# Substitutions in a nanobody against an ArsR family regulator

The target was an ArsR family transcriptional regulator from Actinomycetes.

Target sequence: MIAELEVLSALSDPTRWELLNEIADRGGSTATVLAVGRPVSRQAVVKHLGVLERAGLVTGRRAGREMRYVVRAERLDQTARWMAEAASRWDARLATIKELAENPDA

Starting nanobody, numbered sequentially along the chain: EVQLVESGGGLVKPGGSLRLSCAASGFTISIYLMAWFRQAPGKEREFVSAIAIFGYTRYADSVKGRFTISRDNAKNSLYLQMNSLRAEDTAVYYCAASRSILYYTKESSYSVWGQGTLVTVSS

Predicted starting complex, target first:
């Protein structure tokens, strides 16, 4: 499975997308802080962070008794570029097909 | 060419409703982070609502429960249903698109912008 699809799969859950954005906004966070005010348990947050970490979207570092997670932007940037390039290629191919269909003698 | 065109703004009394539309051309909105921002006179442009590539929605606290963002991928269009409108909702509303997956409240994350549609809420 290509890395970009792994990122999209990890973000197919609204809780994980929200968690990732909160970590980014805070400049890093822990499962305890992230669980405050959410309808999911701290253990569920830990599980979600594991999915994000396996997809390369966050990195955990020990901070005292807890793991502190920060966002890894590299794979997100790669995924954004990959989607934009794919969309651009589809648009270009459709334009070429249209041109050939409308100007068959060229 | 990539383009967003807003429509549906107008004058409405407090408590009223409006539905804003945003037609996209030159790209497929379903793979983009799409958002509405607004700018009131004399204020900075502020986040209103966003819809992620998988359909998850987010709202500014000031509009939560009153506004609903949605999209129609077949029509390549984004919508904002605005209910229970208040005077403080008066603003130019902008449609925006981002290739980024993060920072949905930051206008700097959005690379494609419409020209805006004016919503005036007045007695």
């Amino acid at each position: 499975m290509i890395a970009e699809l792994e990122v999209l799969s990890a973000l197919s859950d609204p809780t994980r997308w929200e968690l990732l954005n909160e970590i980014a906004d805070r400049g890093g966070s822990t499962a305890t802080v992230l669980a405050v005010g959410r309808p999911v348990s701290r253990q569920a947050v830990v599980k979600h962070l594991g999915v994000l970490e396996r997809a390369g979207l966050v990195t955990g570092r020990r901070a005292g008794r807890e793991m502190r997670y920060v966002v890894r932007a590299e794979r997100l940037d790669q995924t954004a570029r990959w989607m934009a390039e794919a969309a651009s290629r589809w648009d270009a191919r459709l334009a070429t097909i249209k041109e050939l269909a409308e100007n068959p003698d060229a | 060419e990539v383009q967003l065109v807003e429509s549906g703004g107008g004058l409405v009394k407090p408590g009223g409703s409006l539905r804003l539309s945003c037609a996209a051309s030159g790209f497929t909105i379903s793979i983009y982070l799409m958002a509405w921002f607004r700018q009131a006179p004399g204020k900075e442009r502020e986040f209103v609502s966003a819809i992620a590539i998988f359909g998850y929605t987010r709202y500014a606290d000031s509009v939560k429960g009153r506004f609903t963002i949605s999209r129609d991928n077949a029509k390549n269009s984004l919508y904002l249903q605005m209910n229970s409108l208040r005077a403080e909702d008066t603003a130019v509303y902008y449609c925006a698109a981002s290739r980024s997956i993060l920072y949905y409240t930051k206008e700097s994350s959005y690379s494609v912008w419409g020209q805006g549609t004016l919503v005036t809420v007045s007695s």

Every structure and binding outcome here was predicted by computation rather than measured.

Mutant 1. R99N and I101L were made together in the nanobody's CDR3. R99 had rested on target A84, while I101 had touched target L11 and L76 and made a backbone hydrogen bond to W17. The way I read the prediction, the pair was a gain for binding, and this mutant became the parent sequence. N99 only grazed target A80, but L101 kept the old contacts and added T79 and M83. Leucine may have fitted this largely nonpolar patch better, though neither substitution was tested alone.

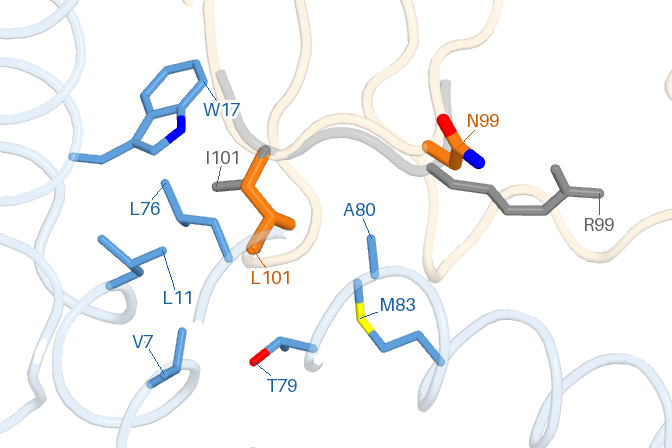
I101L and R99N near target L11, W17, L76, T79, A80 and M83, with old side chains in gray, new ones in orange and target residues in blue. Dashes in these pictures mark polar contacts in a single prediction; only those that persist from model to model count as bonds in the text.

Mutant 2. Y103D replaced a CDR3 tyrosine that lay against target A24 and hydrogen-bonded through its backbone to N21. The variant was predicted to bind far less strongly, so the parent sequence stayed. It could not be placed reliably on the target, leaving no contacts to explain the loss. One possibility is that the new negative charge was unwelcome near target D25.

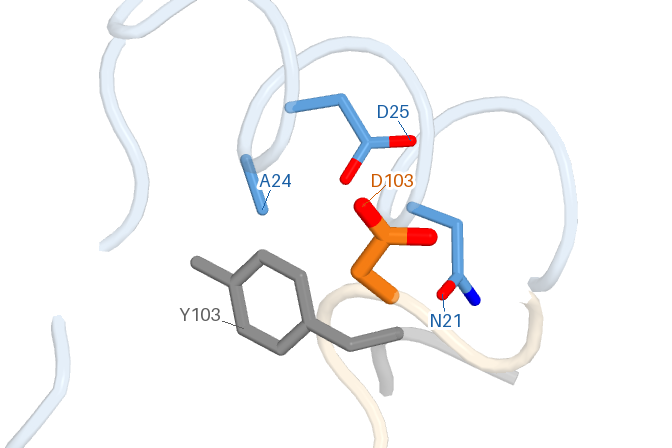
Y103D laid onto the parent's pose, with target N21, A24 and D25.

Mutant 3. L33Y changed a CDR1 leucine that had leaned on target W17. On this prediction, the substitution made binding much weaker, and it was dropped. No trustworthy bound arrangement emerged. Because all three binding loops gathered around target W17, there may have been too little room for a tyrosine ring.

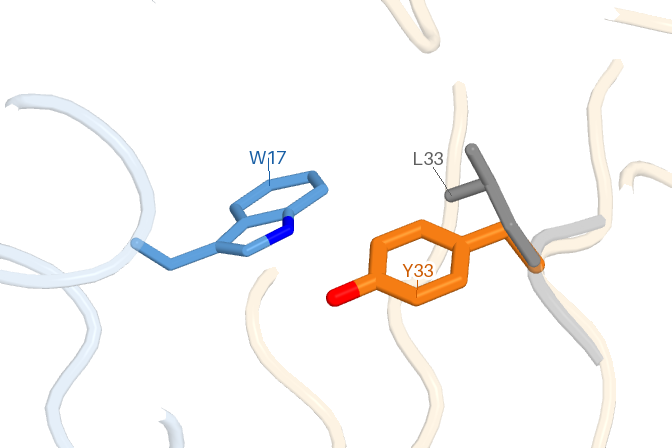
L33Y superimposed on the parent's pose, beside target W17.

Mutant 4. L102I altered the CDR3 leucine that touched target L20, N21 and L76. With L102I in place, the modelled nanobody engaged the target far better than the parent sequence had, and the substitution was carried forward. Isoleucine met the same residues, while binder Y56 lost its contact with target D13. The contacts did not explain so large a gain, although branching closer to the backbone may have suited this hydrophobic surface or steadied the loop.

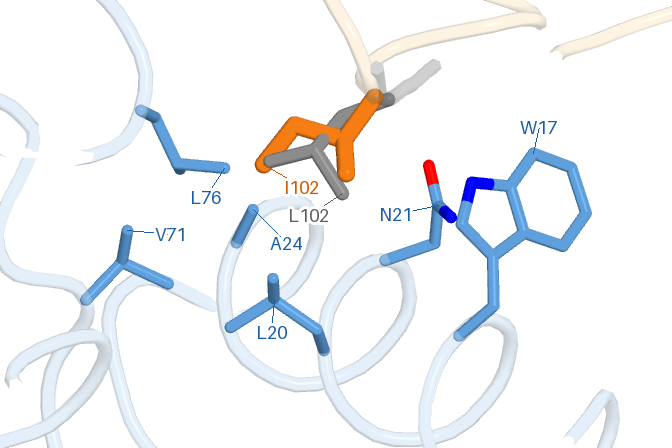
L102I among target W17, L20, N21, A24, V71 and L76.

Mutant 5. Y32L replaced a CDR1 tyrosine that only brushed target A84. The change left the nanobody's predicted affinity about where it was, and the parent sequence kept its tyrosine. Leucine made no consistent contact with the target. This position probably lay at the edge of the interface, where neither side chain contributed much.

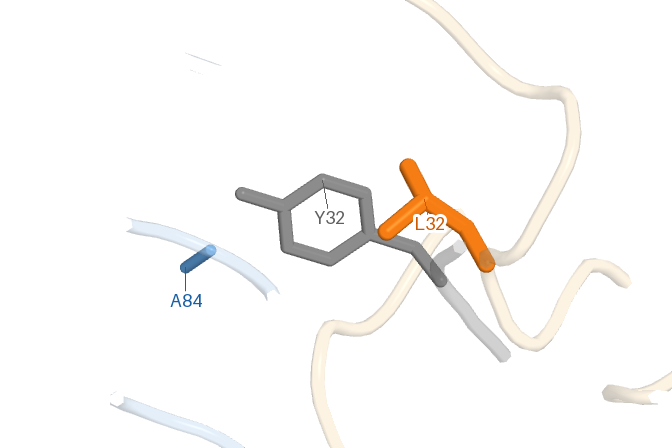
Y32L shown with target A84.

Mutant 6. R58V in CDR2 was paired with Y103T in CDR3. R58 had lain against target W17 and formed a salt bridge with E18, while Y103 had touched target A24 and bonded through its backbone to N21. The variant was expected to bind much worse and was set aside. Its position on the target was uncertain. Valine could not have kept the salt bridge, and a branched threonine may have strained CDR3, but the two effects could not be separated.

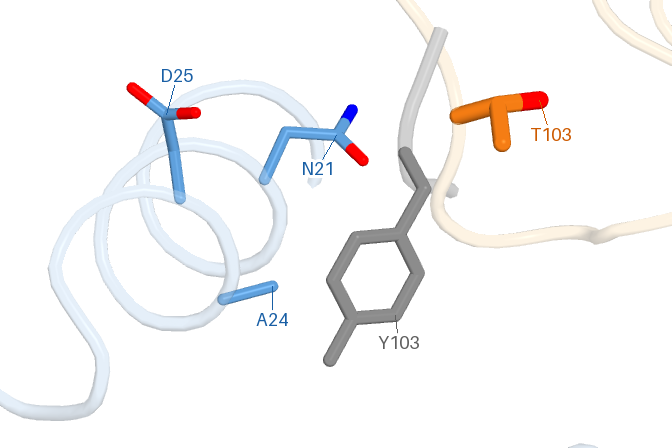
Y103T beside target N21, A24 and D25.

Mutant 7. L101F changed the CDR3 leucine that sat against target L11, L76 and T79, with its backbone bonded to W17. As I see it, L101F was a large loss for predicted binding, and leucine stayed. The prediction gave no dependable complex. A rigid phenyl ring, though also hydrophobic, was probably too bulky for the space among these helical residues.

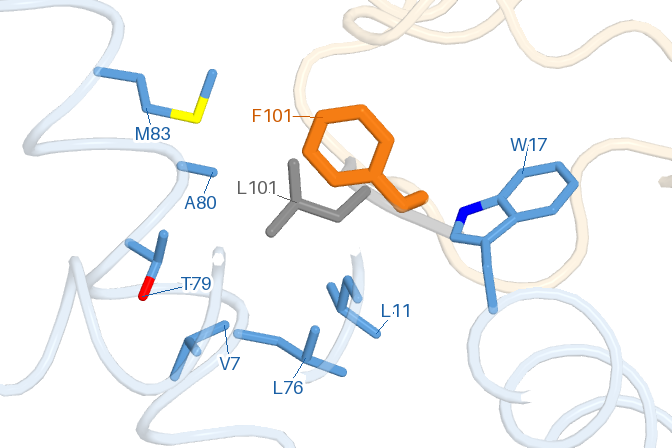
L101F laid onto the parent's pose, among target V7, L11, W17, L76, T79, A80 and M83.

Mutant 8. I31F replaced a CDR1 isoleucine that rested on target M83. The variant probably bound less strongly, going by the prediction, and was not kept. Phenylalanine touched target A87 and W90 instead. Elsewhere, binder T28 gained a backbone hydrogen bond to target D91, and binder Y56 regained target D13. The larger ring seemed to have shifted the contact along the helix, and the new interactions apparently did not make up for isoleucine's fit at M83.

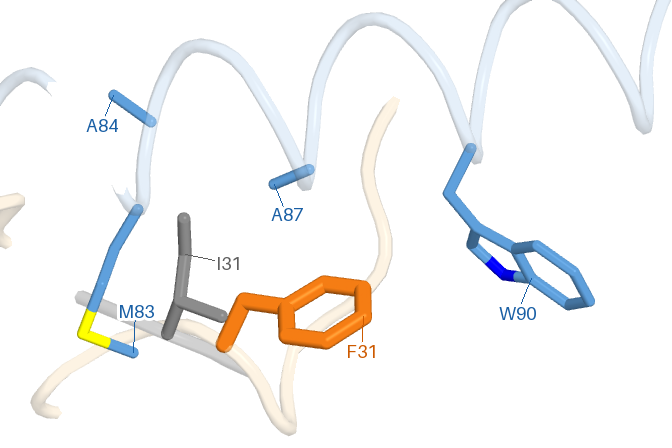
I31F with target M83, A84, A87 and W90.

Mutant 9. Y103G removed the side chain of the CDR3 tyrosine that touched target A24 and made a backbone hydrogen bond to N21. On this prediction, Y103G made binding stronger, and it joined the parent sequence. Glycine kept the hydrogen bond while the surrounding contacts shifted. Binder R58 moved its salt bridge from target E18 to D25 and reached N21, and binder N99 settled on target A80. Binder I102 lost target N21, and binder Y104 lost target W17. Glycine's small size and flexibility may have let the loops seat more comfortably.

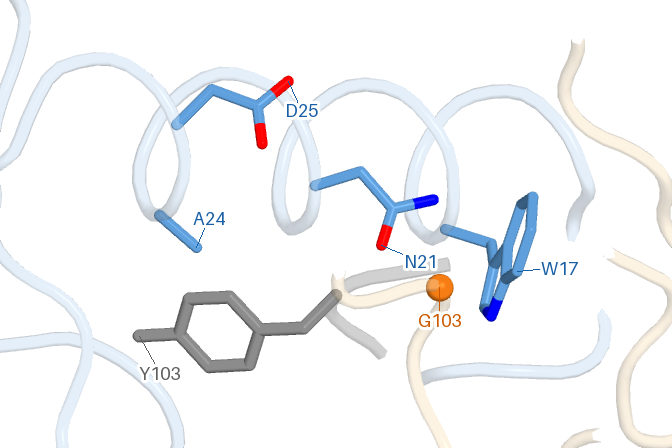
Y103G near target W17, N21, A24 and D25.

Mutant 10. T57E in CDR2 came with G103I in CDR3. T57 had only skimmed target W17, and G103 had supplied the backbone hydrogen bond to target N21. With both in place, predicted engagement of the target was far worse than for the parent sequence, and neither was retained. No reliable binding geometry was found. Isoleucine may have restricted the loop, or glutamate may have been repelled by the acidic residues on that target helix, but neither substitution was isolated.

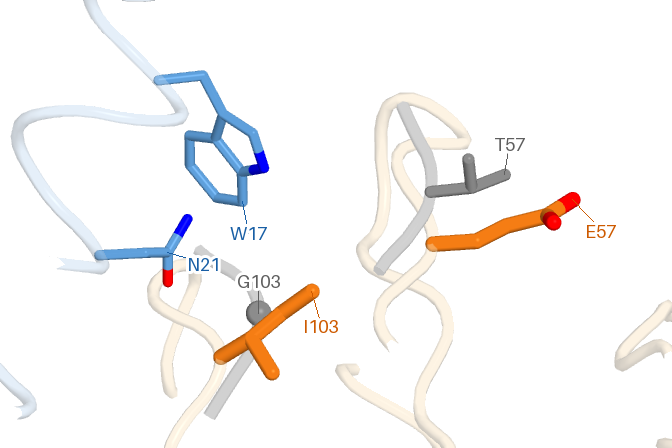
G103I and T57E with target W17 and N21.

Mutant 11. L101M and Y104V both fell in CDR3. L101 had touched target L11, L76, T79 and A80 and bonded through its backbone to W17, whereas Y104 had only grazed target L76. Together the changes sharply decreased the computed affinity, and the parent sequence stood. Methionine kept target L76 and T79 and reached M83, but lost L11, A80 and the hydrogen bond. Valine lay against target W17. Among other shifts, binder R58 left target N21 and binder N99 left target A80. A poorer seat for residue 101 was a plausible cause, although Y104V may have shared the blame.

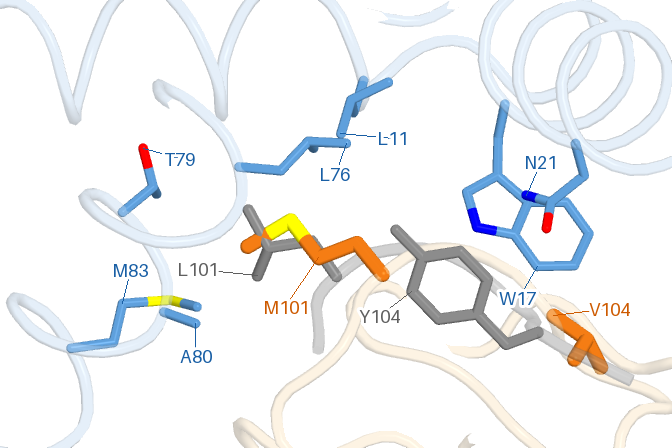
L101M and Y104V among target L11, W17, N21, L76, T79, A80 and M83.

Mutant 12. I31S changed the CDR1 isoleucine, which by then touched target M83 and A84. The variant bound much worse in the prediction and was discarded. It had no well-defined placement on the target. Small, polar serine probably could not cover the nonpolar surface that isoleucine had covered.

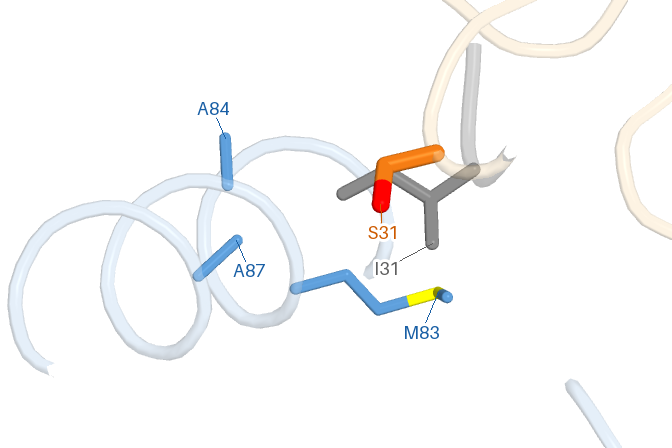
I31S superimposed on the parent's pose, with target M83, A84 and A87.

Mutant 13. I31T in CDR1 was combined with I102L in CDR3. I31 had rested on target M83 and A84, and I102 on target L20 and L76. To my eye, the pair was a large loss for predicted binding, so both isoleucines stayed. The complex was too uncertain to yield contacts. I102L reversed the substitution in mutant 4 and might have accounted for the loss alone, which left the cost of a more polar threonine at 31 unknown.

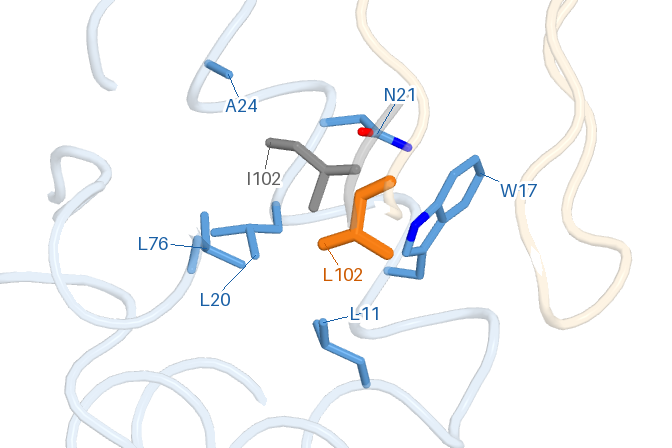
I102L laid onto the parent's pose, near target L11, W17, L20, N21, A24 and L76.

Mutant 14. I53V and R58A were both in CDR2. I53 had touched target M83, while R58 had lain along target W17 and N21 and formed a salt bridge with D25. The variant was predicted to bind far less strongly and was not carried forward. Valine still met target M83, but alanine made no lasting contact. Binder Y56 gained contacts with target S12 and D13 but lost its hydrogen bond to L11, and binder N99 and L101 both left target A80. The missing arginine seemed the likelier cause, though this pair alone could not establish that.

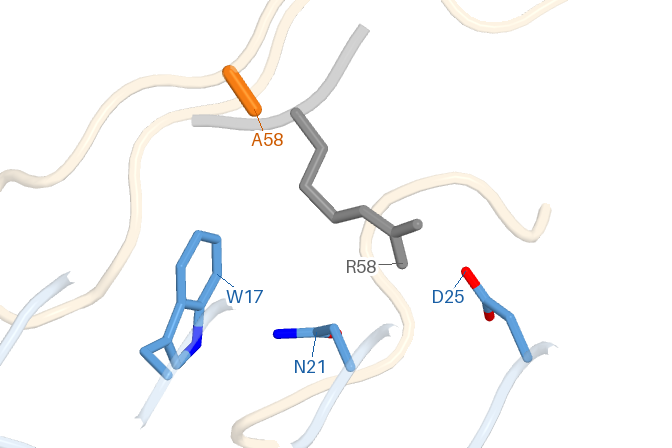
R58A with target W17, N21 and D25.

Mutant 15. Y56R replaced a CDR2 tyrosine that hydrogen-bonded to the backbone of target L11 and S12 and pressed against P14 and W17. On this prediction, Y56R made binding much weaker, and tyrosine was retained. No convincing bound structure emerged. Arginine can donate hydrogen bonds too, but its flexible, charged chain probably could not replace a flat ring that held a hydroxyl beside the target backbone.

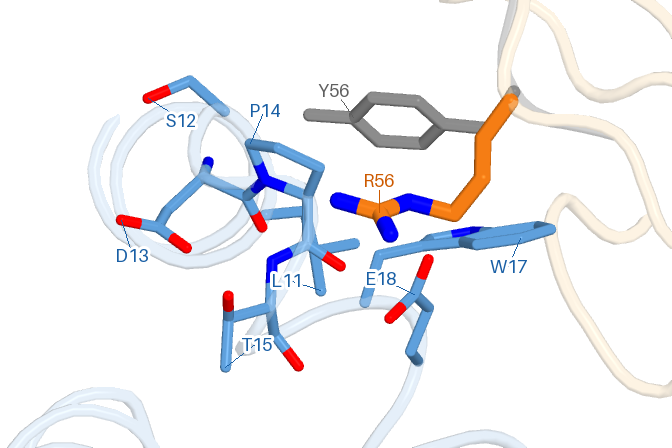
Y56R superimposed on the parent's pose, beside target residues L11 through T15, W17 and E18.

Mutant 16. R58S changed the CDR2 arginine that touched target W17 and N21 and paired with D25. With R58S in place, the modelled nanobody engaged the target far worse than the parent sequence, which was kept. Serine only brushed target W17, and binder N99 and L101 again left target A80. New contacts from binder Y56, I102 and Y104 to target D13, N21 and W17, respectively, did not compensate. This single substitution showed that the arginine mattered to the prediction, probably through both its reach and its charge.

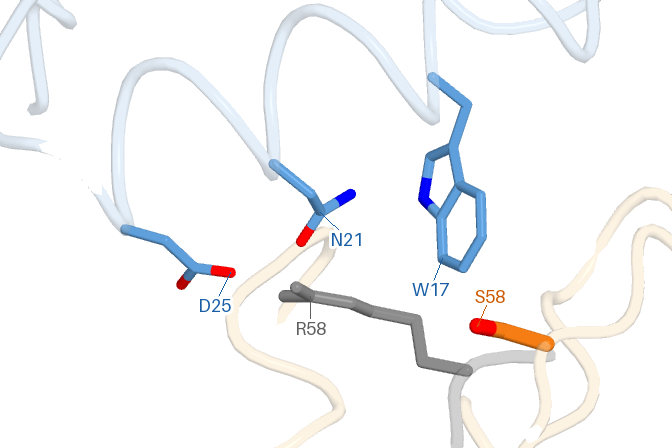
R58S beside target W17, N21 and D25.

The best design overall was mutant 9, which carried R99N, I101L, L102I and Y103G. It was predicted to bind far better than the starting nanobody, and its interface was modelled with confidence.

Final sequence: EVQLVESGGGLVKPGGSLRLSCAASGFTISIYLMAWFRQAPGKEREFVSAIAIFGYTRYADSVKGRFTISRDNAKNSLYLQMNSLRAEDTAVYYCAASNSLIGYTKESSYSVWGQGTLVTVSS

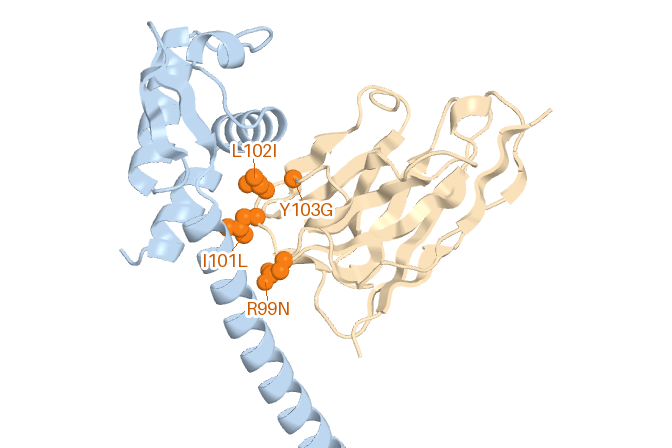
The whole final complex, with the target in pale blue, the binder in pale orange and the side chains that differ from the start as orange spheres.

The predictions favored a binder that covered the target's nonpolar helical surface with medium-sized aliphatic side chains. In CDR3, that meant leucine at 101 against target L11, L76, T79 and A80, and isoleucine rather than leucine at 102 against target L20 and L76. In CDR1, it meant isoleucine at 31 against target M83 and A84. Glycine was the best residue tried at binder position 103, where the backbone alone could bond to target N21. Binder N99 touched target A80, but its separate value was untested.

Around target W17, the predictions favored keeping binder Y56, with its ring and its hydrogen bonds to the target backbone, and binder R58, long and positive enough to pair with target D25. They disfavored aromatic replacements at binder positions 31, 33 and 101, serine at 31, arginine at 56, short side chains at 58 and aspartate at 103. Binder position 32 accepted tyrosine and leucine about equally.